# Substitutions in an antibody against a family I36 protein

The surface covered by this antibody Fv consisted mostly of loops, on a peptidase inhibitor family I36 protein from Patulibacter sp. DM4.

Target, possibly a single domain: MRACPPAPPSPQPSPASSPPPDSPSAPRPPRPRSAALGECPSGKLCLWFNSNYAGARSDLQITDGSLANELFNDGPAGRNGWLVQVEDNAASVANRTGGYVELYGRRNCQLGDGFGDLQAGEEDNLADLGLKNKVSSVRIWVRSQNRDACANVNSGGY

Starting binder: VH: EVQLQQSGTVLARPGASVKMSCEASGYTFTSSFIHWLKKRPGQGLEWIGTIYPRTGGTSYNQRFKGKAKLTAVTSTSTAYMELSSLTNEDSAVYYCTRMEISEEEGSPIDYWGQGTTLTVSS VL: DIQMTQTTSSLSASLGDRVTISCRASQDIYKYLTWYQQKPDGTVKLLIYYADSLESGVPSRFSGSGSGTDYSLTISNLEQEDVANYFCQQYDKTPLTFGGGTKLEIK

A model of the two together, with the target as the first chain:
Amino acid sequence: MRACPPAPPSPQPSPASSPPPDSPSAPRPPRPRSAALGECPSGKLCLWFNSNYAGARSDLQITDGSLANELFNDGPAGRNGWLVQVEDNAASVANRTGGYVELYGRRNCQLGDGFGDLQAGEEDNLADLGLKNKVSSVRIWVRSQNRDACANVNSGGY
Amino acid sequence: EVQLQQSGTVLARPGASVKMSCEASGYTFTSSFIHWLKKRPGQGLEWIGTIYPRTGGTSYNQRFKGKAKLTAVTSTSTAYMELSSLTNEDSAVYYCTRMEISEEEGSPIDYWGQGTTLTVSS
Amino acid sequence: DIQMTQTTSSLSASLGDRVTISCRASQDIYKYLTWYQQKPDGTVKLLIYYADSLESGVPSRFSGSGSGTDYSLTISNLEQEDVANYFCQQYDKTPLTFGGGTKLEIK
């Protein structure tokens, strides 16, 4: 058995669940080091399975028209959502690419089921962008000329 | 109570393929990860890859991509590893192991199978 | 890949001693480190996870410490049953990687 408090049977992954946001109603303890925002590598767009940059992470570098071929398999092993497909399962995001990023609820960067964006260095919970558990494609701009590539730059489809 | 029962010793020829099994009991098979590890004499353990039985999702060590294929059959609570194009370097003890899901911290391997010995004779 | 190094491959100590086994990572692993005990019969038991959290059922004479790249397992009040191979493993990043182990003997 683990050193943590006695727990119910092994937890099942919860693709829609995230820790609740912190409440302002009482003094809060410092956040535990398990908050993973600082773990997003430079040069990457990071997506997390849970809100508040928690759970398993997927680190993307280039425009990707179909996140169904991506798994949450970056960062520490065994977190909630590890090895689950990224499409429709991400709850938070951090832009460390150095460029402008667009997030889409449809594949191939198509509008119609949600849209959000992040400037370089920004991060957010996808619920605040109306995209929690909806992101299916991303466009990552390293220069303005890359904007049109998403419809023509798929990672292999799904 | 948690048990990972691995299939028996395999003797194989170079160039062949082998499929070994890991039957899980005593827990909900689809609620944990299964890692596969390689141990050769005089060398440390190597991680081959991991399967998540609920989704079939896998992650492989780059050194084993194309060598190993991980699958799981949830109806029998059994994980499989197939090794192809065998060489003498594939002679080893192979372990399946369980890793529970952790909400925030990641999780350790907490149960180990007994190992399957593979010998590839040249 | 993150290399895990245990520079001491074997260690002899007396009953009742306190021993420390070191493990070093080639980069920061943010305490995502486990310690395992492999008994002579080949069975493997989890001792410590997240660098310093004691697994349930493990005697309190085992403890873990460290951060960044440098981690240690300490066994206090050494007992005969502690004869085993001790190895670390990081789970910060795939591929998951293991230390080479430190074999502990009672002299």
């Amino acid at each position: 058995m683990r050193a943590c408090p006695p727990a119910p049977p092994s937890p099942q992954p919860s693709p829609a669940s995230s820790p609740p946001p912190d409440s302002p109603s009482a003094p809060r303890p410092p956040r535990p080091r398990s908050a993973a925002l600082g773990e997003c590598p430079s040069g990457k767009l990071c997506l997390w399975f849970n809100s508040n940059y928690a759970g398993a992470r997927s680190d993307l570098q280039i425009t990707d028209g179909s996140l169904a071929n991506e798994l949450f398999n970056d960062g520490p092993a065994g977190r909630n959502g590890w090895l689950v497909q990224v499409e429709d399962n991400a709850a938070s995001v951090a832009n460390r690419t150095g460029g402008y990023v667009e997030l889409y609820g449809r594949r191939n960067c198509q509008l119609g089921d949600g849209f959000g964006d992040l400037q370089a260095g920004e991060e957010d919970n996808l619920a605040d962008l109306g995209l929690k558990n909806k992101v299916s494609s991303v466009r990552i701009w390293v220069r303005s000329q890359n904007r049109d590539a998403c419809a023509n730059v798929n990672s292999g489809g799904y | 109570e948690v048990q990972l029962q691995q299939s028996g010793t395999v003797l194989a020829r170079p160039g062949a393929s082998v499929k070994m099994s890991c039957e899980a009991s005593g827990y909900t098979f689809t609620s944990s990860f299964i890692h596969w590890l390689k141990k050769r004499p005089g060398q440390g353990l190597e991680w081959i890859g991991t399967i998540y039985p609920r989704t079939g999702g896998t992650s492989y060590n780059q050194r084993f991509k194309g060598k190993a294929k991980l699958t799981a059959v949830t109806s029998t609570s059994t994980a499989y590893m197939e090794l192809s194009s065998l060489t003498n370097e594939d002679s080893a003890v192979y372990y399946c192991t369980r890793m529970e899901i952790s909400e925030e911290e990641g999780s350790p391997i907490d149960y180990w199978g007994q190992g399957t010995t593979l010998t590839v004779s040249s | 890949d993150i290399q895990m190094t245990q520079t001491t491959s074997s260690l002899s100590a007396s009953l009742g001693d306190r021993v420390t086994i070191s493990c070093r990572a080639s980069q920061d692993i943010y305490k995502y480190l486990t310690w395992y005990q492999q008994k002579p019969d080949g069975t493997v038991k989890l001792l410590i996870y997240y660098a310093d959290s004691l697994e349930s059922g493990v005697p309190s004479r085992f403890s873990g410490s460290g951060s960044g790249t440098d981690y240690s397992l300490t066994i206090s009040n050494l007992e005969q049953e502690d004869v085993a191979n001790y190895f670390c493993q990081q789970y910060d990043k795939t591929p998951l990687t293991f230390g080479g182990g430190t074999k502990l003997e009672i002299k």

All structures and outcomes here were model predictions, untested by experiment. Numbering ran sequentially along each chain; residues marked VH or VL were the binder's, and unmarked ones the target's.

Initially, CDR-H1 and CDR-H2 lay against Trp82 and Leu83, CDR-H3 followed Ala77 to Asn80, and VL reached Glu39, Pro76, Ala77 and Arg79. Each design was compared with the template, the best binder so far.

## Design 1

The binder was altered by methionine in place of VH Phe33 (CDR-H1) and leucine in place of VL Asp92 (CDR-L3). Its predicted grip loosened. The phenylalanine ring had rested on Gly78, Trp82 and Leu83; in a shifted pose, methionine kept only Trp82. Leucine removed a like charge near Glu39 and met Pro76, apparently too little compensation.

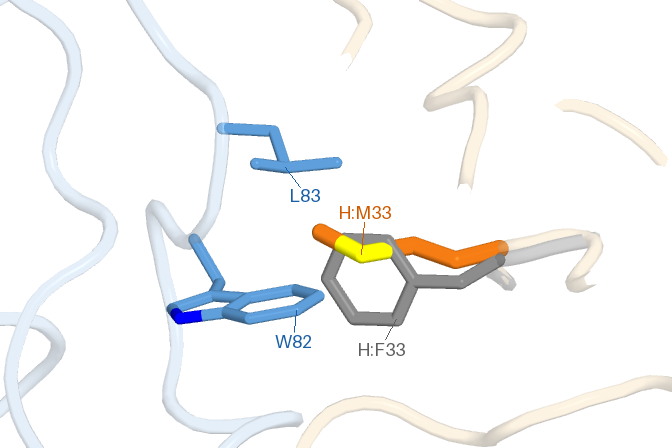
Methionine in place of VH Phe33 near Trp82 and Leu83, with the old side chain gray, the new orange and the target blue. The close-ups each come from a single predicted structure, whose polar contacts are dashed; the description keeps to bonds found in a majority of the models.

## Design 2

With glycine in place of VH Ser107 (CDR-H3) and tyrosine in place of VL Ser53 (CDR-L2), predicted binding went up. The pose moved, but glycine retained serine's backbone hydrogen bond to Ala77, and neither residue at VL 53 made steady contact. These contacts left the gain unexplained. This became the template.

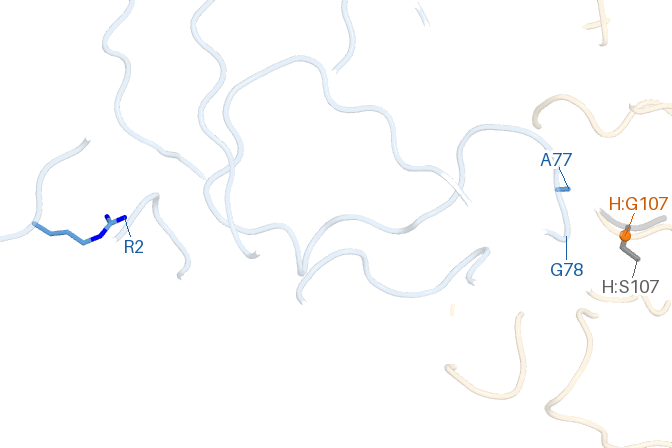
Glycine in place of VH Ser107, with Ala77 and Gly78.

## Design 3

All told, the variant with asparagine in place of VH Gly106 (CDR-H3) and valines in place of VL Asp92 and VL Lys93 (CDR-L3) was predicted to bind far more weakly. No reliable pose emerged. The glycine had skimmed Ala77 to Arg79, perhaps leaving no room for a side chain; both VL residues had only grazed Gly75 or Pro76.

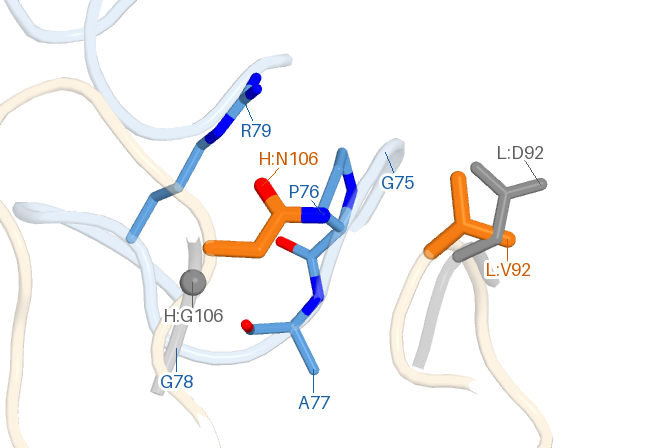
Asparagine at VH 106 and valine at VL 92, overlaid on the template's pose beside Gly75 to Arg79.

## Design 4

Introducing methionine in place of VH Gly57 (CDR-H2), asparagine in place of VH Ile101 (CDR-H3) and phenylalanine in place of VL Lys93 brought a steep decline in predicted binding. Methionine reached Leu71, and phenylalanine Asp74 and Gly75. However, isoleucine's nonpolar contact with Asn80 faded, and the shifted pose separated VH Tyr52 from Leu83 and Val84.

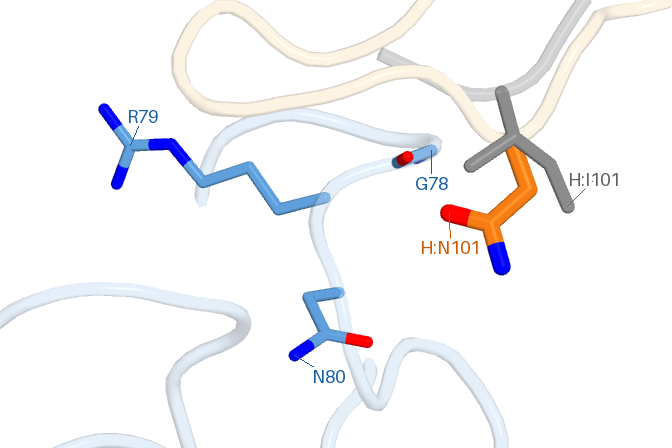
Asparagine in place of VH Ile101, with Gly78, Arg79 and Asn80.

## Design 5

The binder received asparagine in place of VH Ile101, phenylalanine in place of VL Asp92 and tyrosine in place of VL Lys93. Its modelled grip slackened. Asparagine hydrogen-bonded to the Asn80 backbone and tyrosine to Asp74, while phenylalanine stayed peripheral. The new bonds, which must compete with water, may have been worth less than isoleucine's packing.

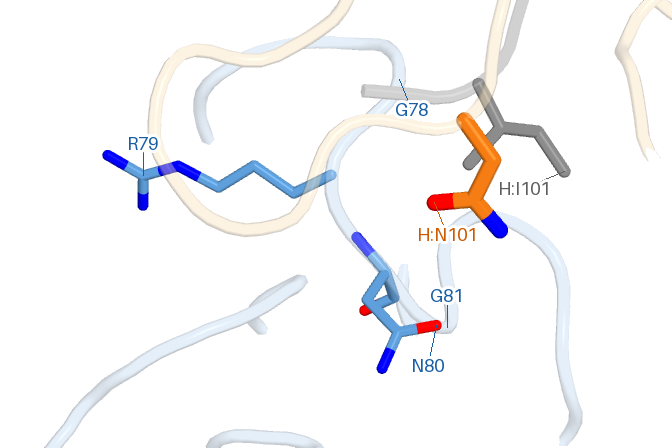
Asparagine in place of VH Ile101, beside Gly78 to Gly81.

## Design 6

With arginine in place of VH Met99 (CDR-H3) and methionine in place of VH Gly107, predicted binding fell sharply. Arginine kept Ala77 and Gly78 but lost Trp82, plausibly because a charged tip suited that ring's surroundings less than methionine had. The backbone bond from VH 107 survived, but the pose shifted and VH Ile101 left Asn80.

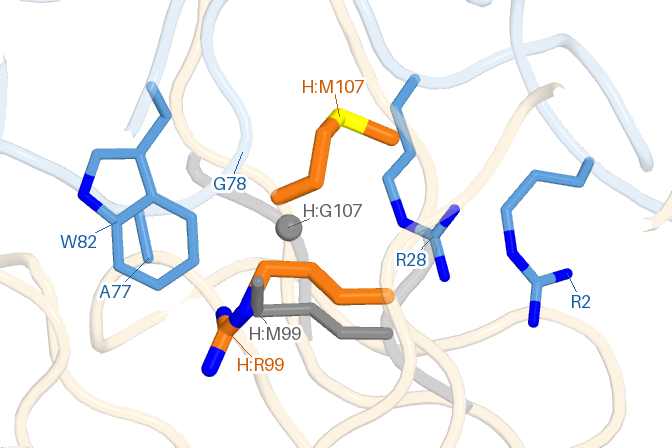
Arginine at VH 99 and methionine at VH 107, with Ala77, Gly78 and Trp82.

## Design 7

Overall, the variant with isoleucine in place of VH Thr50 (CDR-H2), tryptophan in place of VH Ser102 (CDR-H3) and leucine in place of VL Tyr32 (CDR-L1) was expected to bind far more weakly. Its placement was uncertain. Threonine had contacted Trp82 and Leu83, and serine had paired backbones with Gly78 and Asn80, where tryptophan might not fit. Leucine could not reproduce tyrosine's hydrogen bonds to Glu39 and Arg79.

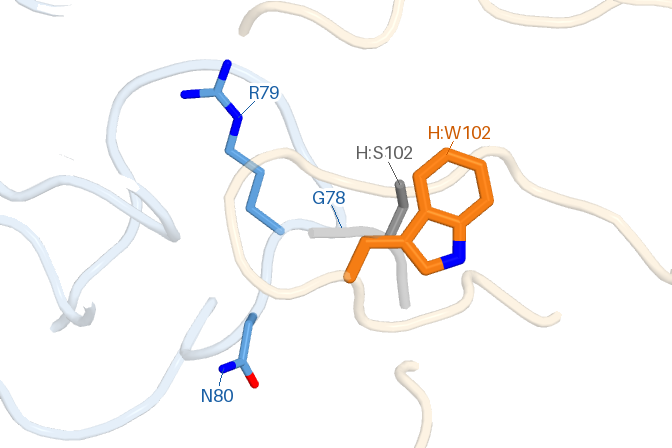
Tryptophan in place of VH Ser102, overlaid on the template's pose beside Gly78 to Asn80.

## Design 8

Putting arginine in place of VH Gly107 and aspartate in place of VL Tyr91 (CDR-L3) gave a large drop in computed binding. Both positions lost their backbone hydrogen bonds to Ala77, with arginine merely brushing Ala26 and Arg28. Hydrogen bonds that need no side chain had seemingly still depended on side chains that let the loops sit close.

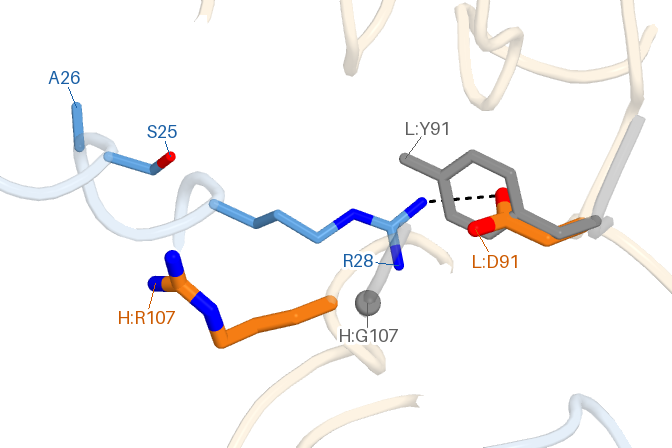
Aspartate at VL 91 and arginine at VH 107, with Ser25, Ala26 and Arg28.

## Design 9

The binder was given methionine in place of VH Phe33, leucine in place of VH Gly106 and isoleucine in place of VL Tyr91. Its predicted hold weakened greatly, and no dependable pose remained. The ring over Trp82 and Leu83, the glycine beside Gly78 and the tyrosine bonded to Ala77 had gone together, so the cause could not be isolated.

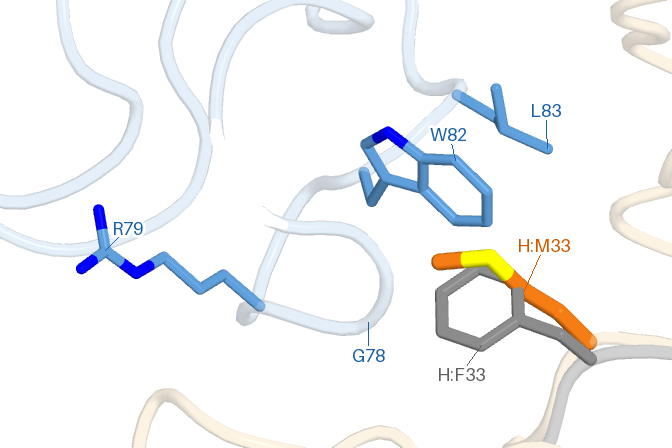
Methionine in place of VH Phe33, overlaid on the template's pose near Gly78, Trp82 and Leu83.

## Design 10

With glutamines in place of VH Glu103, VH Glu104 and VH Gly107, all in CDR-H3, modelled binding went far down. VH Gln103 gained Asn50 and Gly55, and VH Gln107 touched Gly78. VH Gln104 lost glutamate's contact with Arg31 and backbone bond to Arg79, suggesting that negative charge suited these arginines. The shifted pose also cost contacts with Trp82 to Val84.

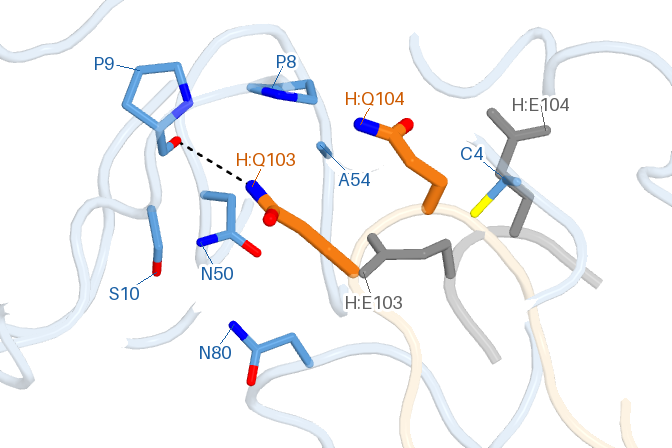
Glutamines in place of VH Glu103 and VH Glu104, with Asn50, Ala54 and Asn80.

## Design 11

In sum, the variant with leucine in place of VH Glu103, methionine in place of VL Asp92 and tyrosine in place of VL Leu96 (CDR-L3) was predicted to bind more weakly. The first two positions stayed marginal. Tyrosine pressed on Ala77 and Trp82, possibly crowding its neighbours: VH His35 lost Trp82 and VH Phe33 lost Gly78.

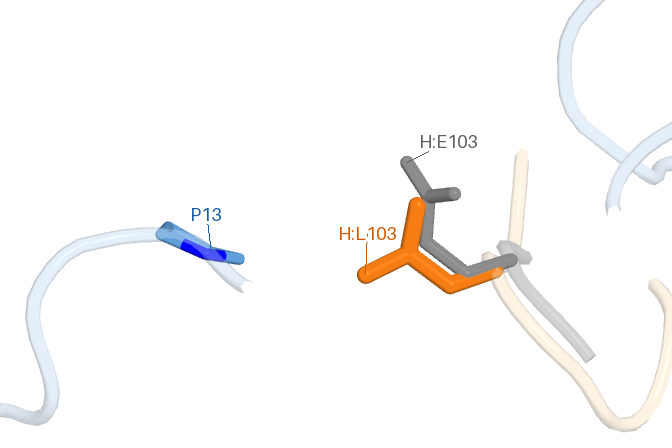
Leucine in place of VH Glu103, with Pro13.

## Design 12

Introducing arginine in place of VH Glu100 (CDR-H3), glycine in place of VH Ser102 and glutamate in place of VL Lys31 (CDR-L1) brought an improvement in predicted binding. Arginine, like its predecessor, only grazed Gly78. Glycine kept the backbone bond to Gly78 but not to Asn80, and VL Tyr91 settled against Ala77. The new glutamate brushed Arg31, where opposite charge may have helped. All three were carried into the new template.

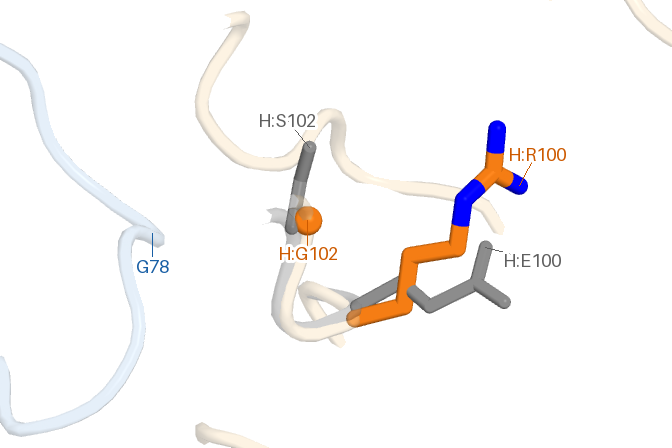
Glycine at VH 102 and arginine at VH 100, with Gly78.

## Design 13

The binder took tryptophan in place of VH Ser59 (CDR-H2) and leucine in place of VL Thr94 (CDR-L3). Its computed grip loosened greatly. Each kept its partner, Leu83 and Trp82 respectively, and added Tyr158. The extra bulk may have levered CDR-H2 away, since VH Thr50 lost Trp82 and Leu83, and VH Tyr52 lost Leu83.

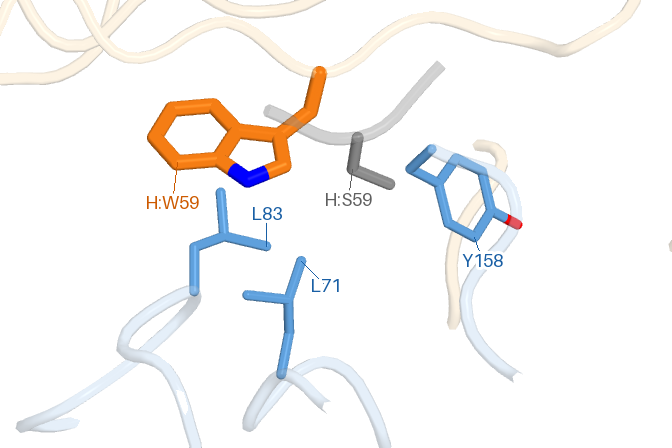
Tryptophan in place of VH Ser59, with Leu71, Leu83 and Tyr158.

## Design 14

With serine in place of VH Gly107, histidine in place of VL Asp52 (CDR-L2) and tyrosine in place of VL Asp92, predicted binding roughly stayed put. Serine kept the Ala77 bond and touched Gly78, while tyrosine remained peripheral. The salt bridge from VL Asp52 to Arg28 vanished, perhaps offset by new hydrogen bonds from VH to the Leu83 and Gly55 backbones. The template was retained.

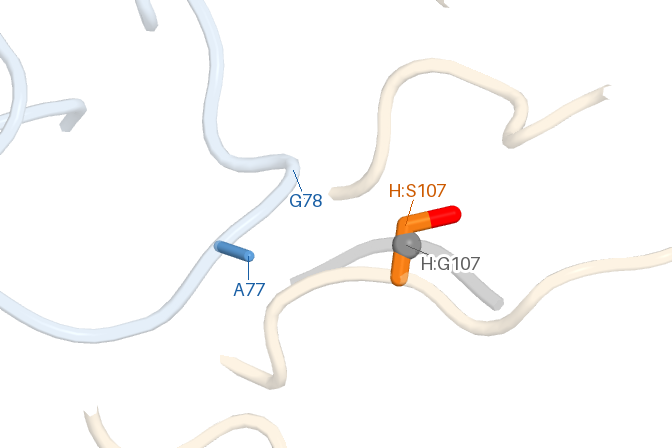
Serine in place of VH Gly107, with Ala77 and Gly78.

## Design 15

All told, the variant with isoleucine in place of VH Thr55 and leucine in place of VH Thr58, both in CDR-H2, was expected to bind much as before. Isoleucine firmed up a faint contact with Val84, but VH Tyr52 lost Leu83, apparently an even trade. Leucine stayed at the margin, and the template stood.

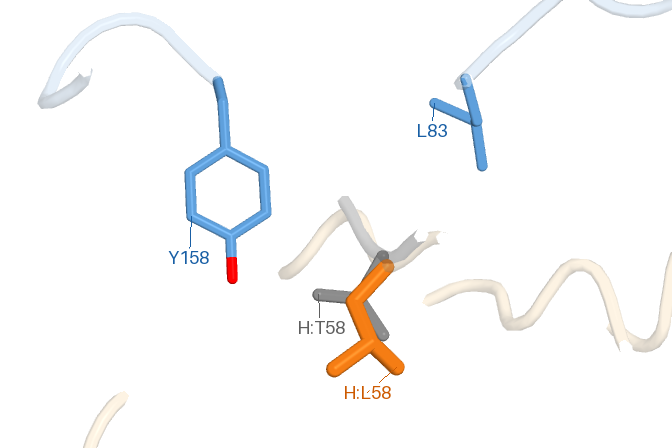
Leucine in place of VH Thr58, with Leu83 and Tyr158.

## Design 16

Putting aspartate in place of VL Tyr50 (CDR-L2), asparagine in place of VL Asp52 and leucine in place of VL Thr94 produced a marked decline in modelled binding. Aspartate took over the Arg28 salt bridge, at the expense of tyrosine's packing on Arg31. Leucine still met Trp82, but VL Tyr91 no longer packed against Ala77. New contacts with the arginines elsewhere apparently did not compensate.

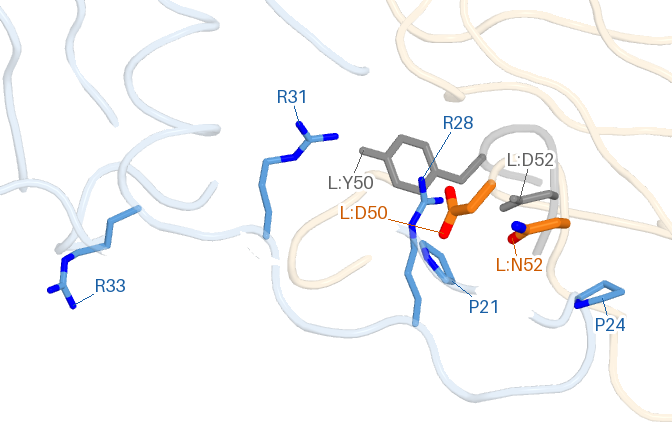
Aspartate at VL 50 and asparagine at VL 52, with Pro24, Arg28, Arg31 and Arg33.

## Design 17

The binder was altered by glycine in place of VH Thr58, lysine in place of VH Gly106 and serine in place of VL Lys93. Its predicted grip became far weaker, with no trustworthy pose. All three positions had made only light contact, but lysine might have crowded Ala77 and Gly78 or repelled Arg79.

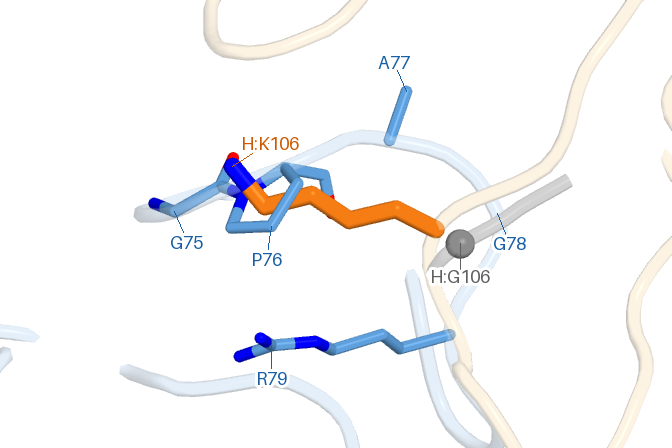
Lysine in place of VH Gly106, overlaid on the template's pose beside Gly75 to Arg79.

## The resulting binder

Design 12 was the best overall, with a confidently modelled interface and much stronger predicted binding than the start. It carried VH Arg100, VH Gly102, VH Gly107, VL Glu31 and VL Tyr53.

Final sequence: VH: EVQLQQSGTVLARPGASVKMSCEASGYTFTSSFIHWLKKRPGQGLEWIGTIYPRTGGTSYNQRFKGKAKLTAVTSTSTAYMELSSLTNEDSAVYYCTRMRIGEEEGGPIDYWGQGTTLTVSS VL: DIQMTQTTSSLSASLGDRVTISCRASQDIYEYLTWYQQKPDGTVKLLIYYADYLESGVPSRFSGSGSGTDYSLTISNLEQEDVANYFCQQYDKTPLTFGGGTKLEIK

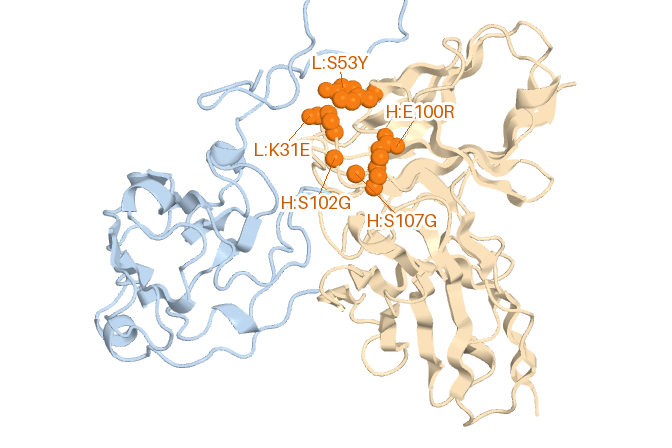
The final complex, target pale blue and binder pale orange, with substituted side chains as orange spheres.

## What the predictions favored

Because substitutions always came in groups, individual preferences remained inferences.

Around Trp82 to Val84, the predictions favored the rings of VH Phe33, VH His35 and VH Tyr52, nonpolar VH Met99, and compact VH Thr50, VH Ser59 and VL Thr94. Added bulk there tended to displace existing contacts.

Along Ala77 to Asn80, they favored backbone hydrogen bonds from VH Gly102, VH Glu104, VL Tyr91 and a glycine or serine at VH 107, with hydrophobic VH Ile101 against Asn80. VL Tyr32 supplied a hydroxyl for Glu39 and Arg79. Facing Arg28, Arg31 and Arg33, the favored surface combined acids with tyrosines at VL 30, 50 and 53, the last lying on Arg28 in the final model.

The changes to avoid were any side chain at VH 106, where every replacement accompanied an unreliable pose, long ones at VH 107, and new peripheral contacts gained at the expense of the Ala77 to Val84 loop.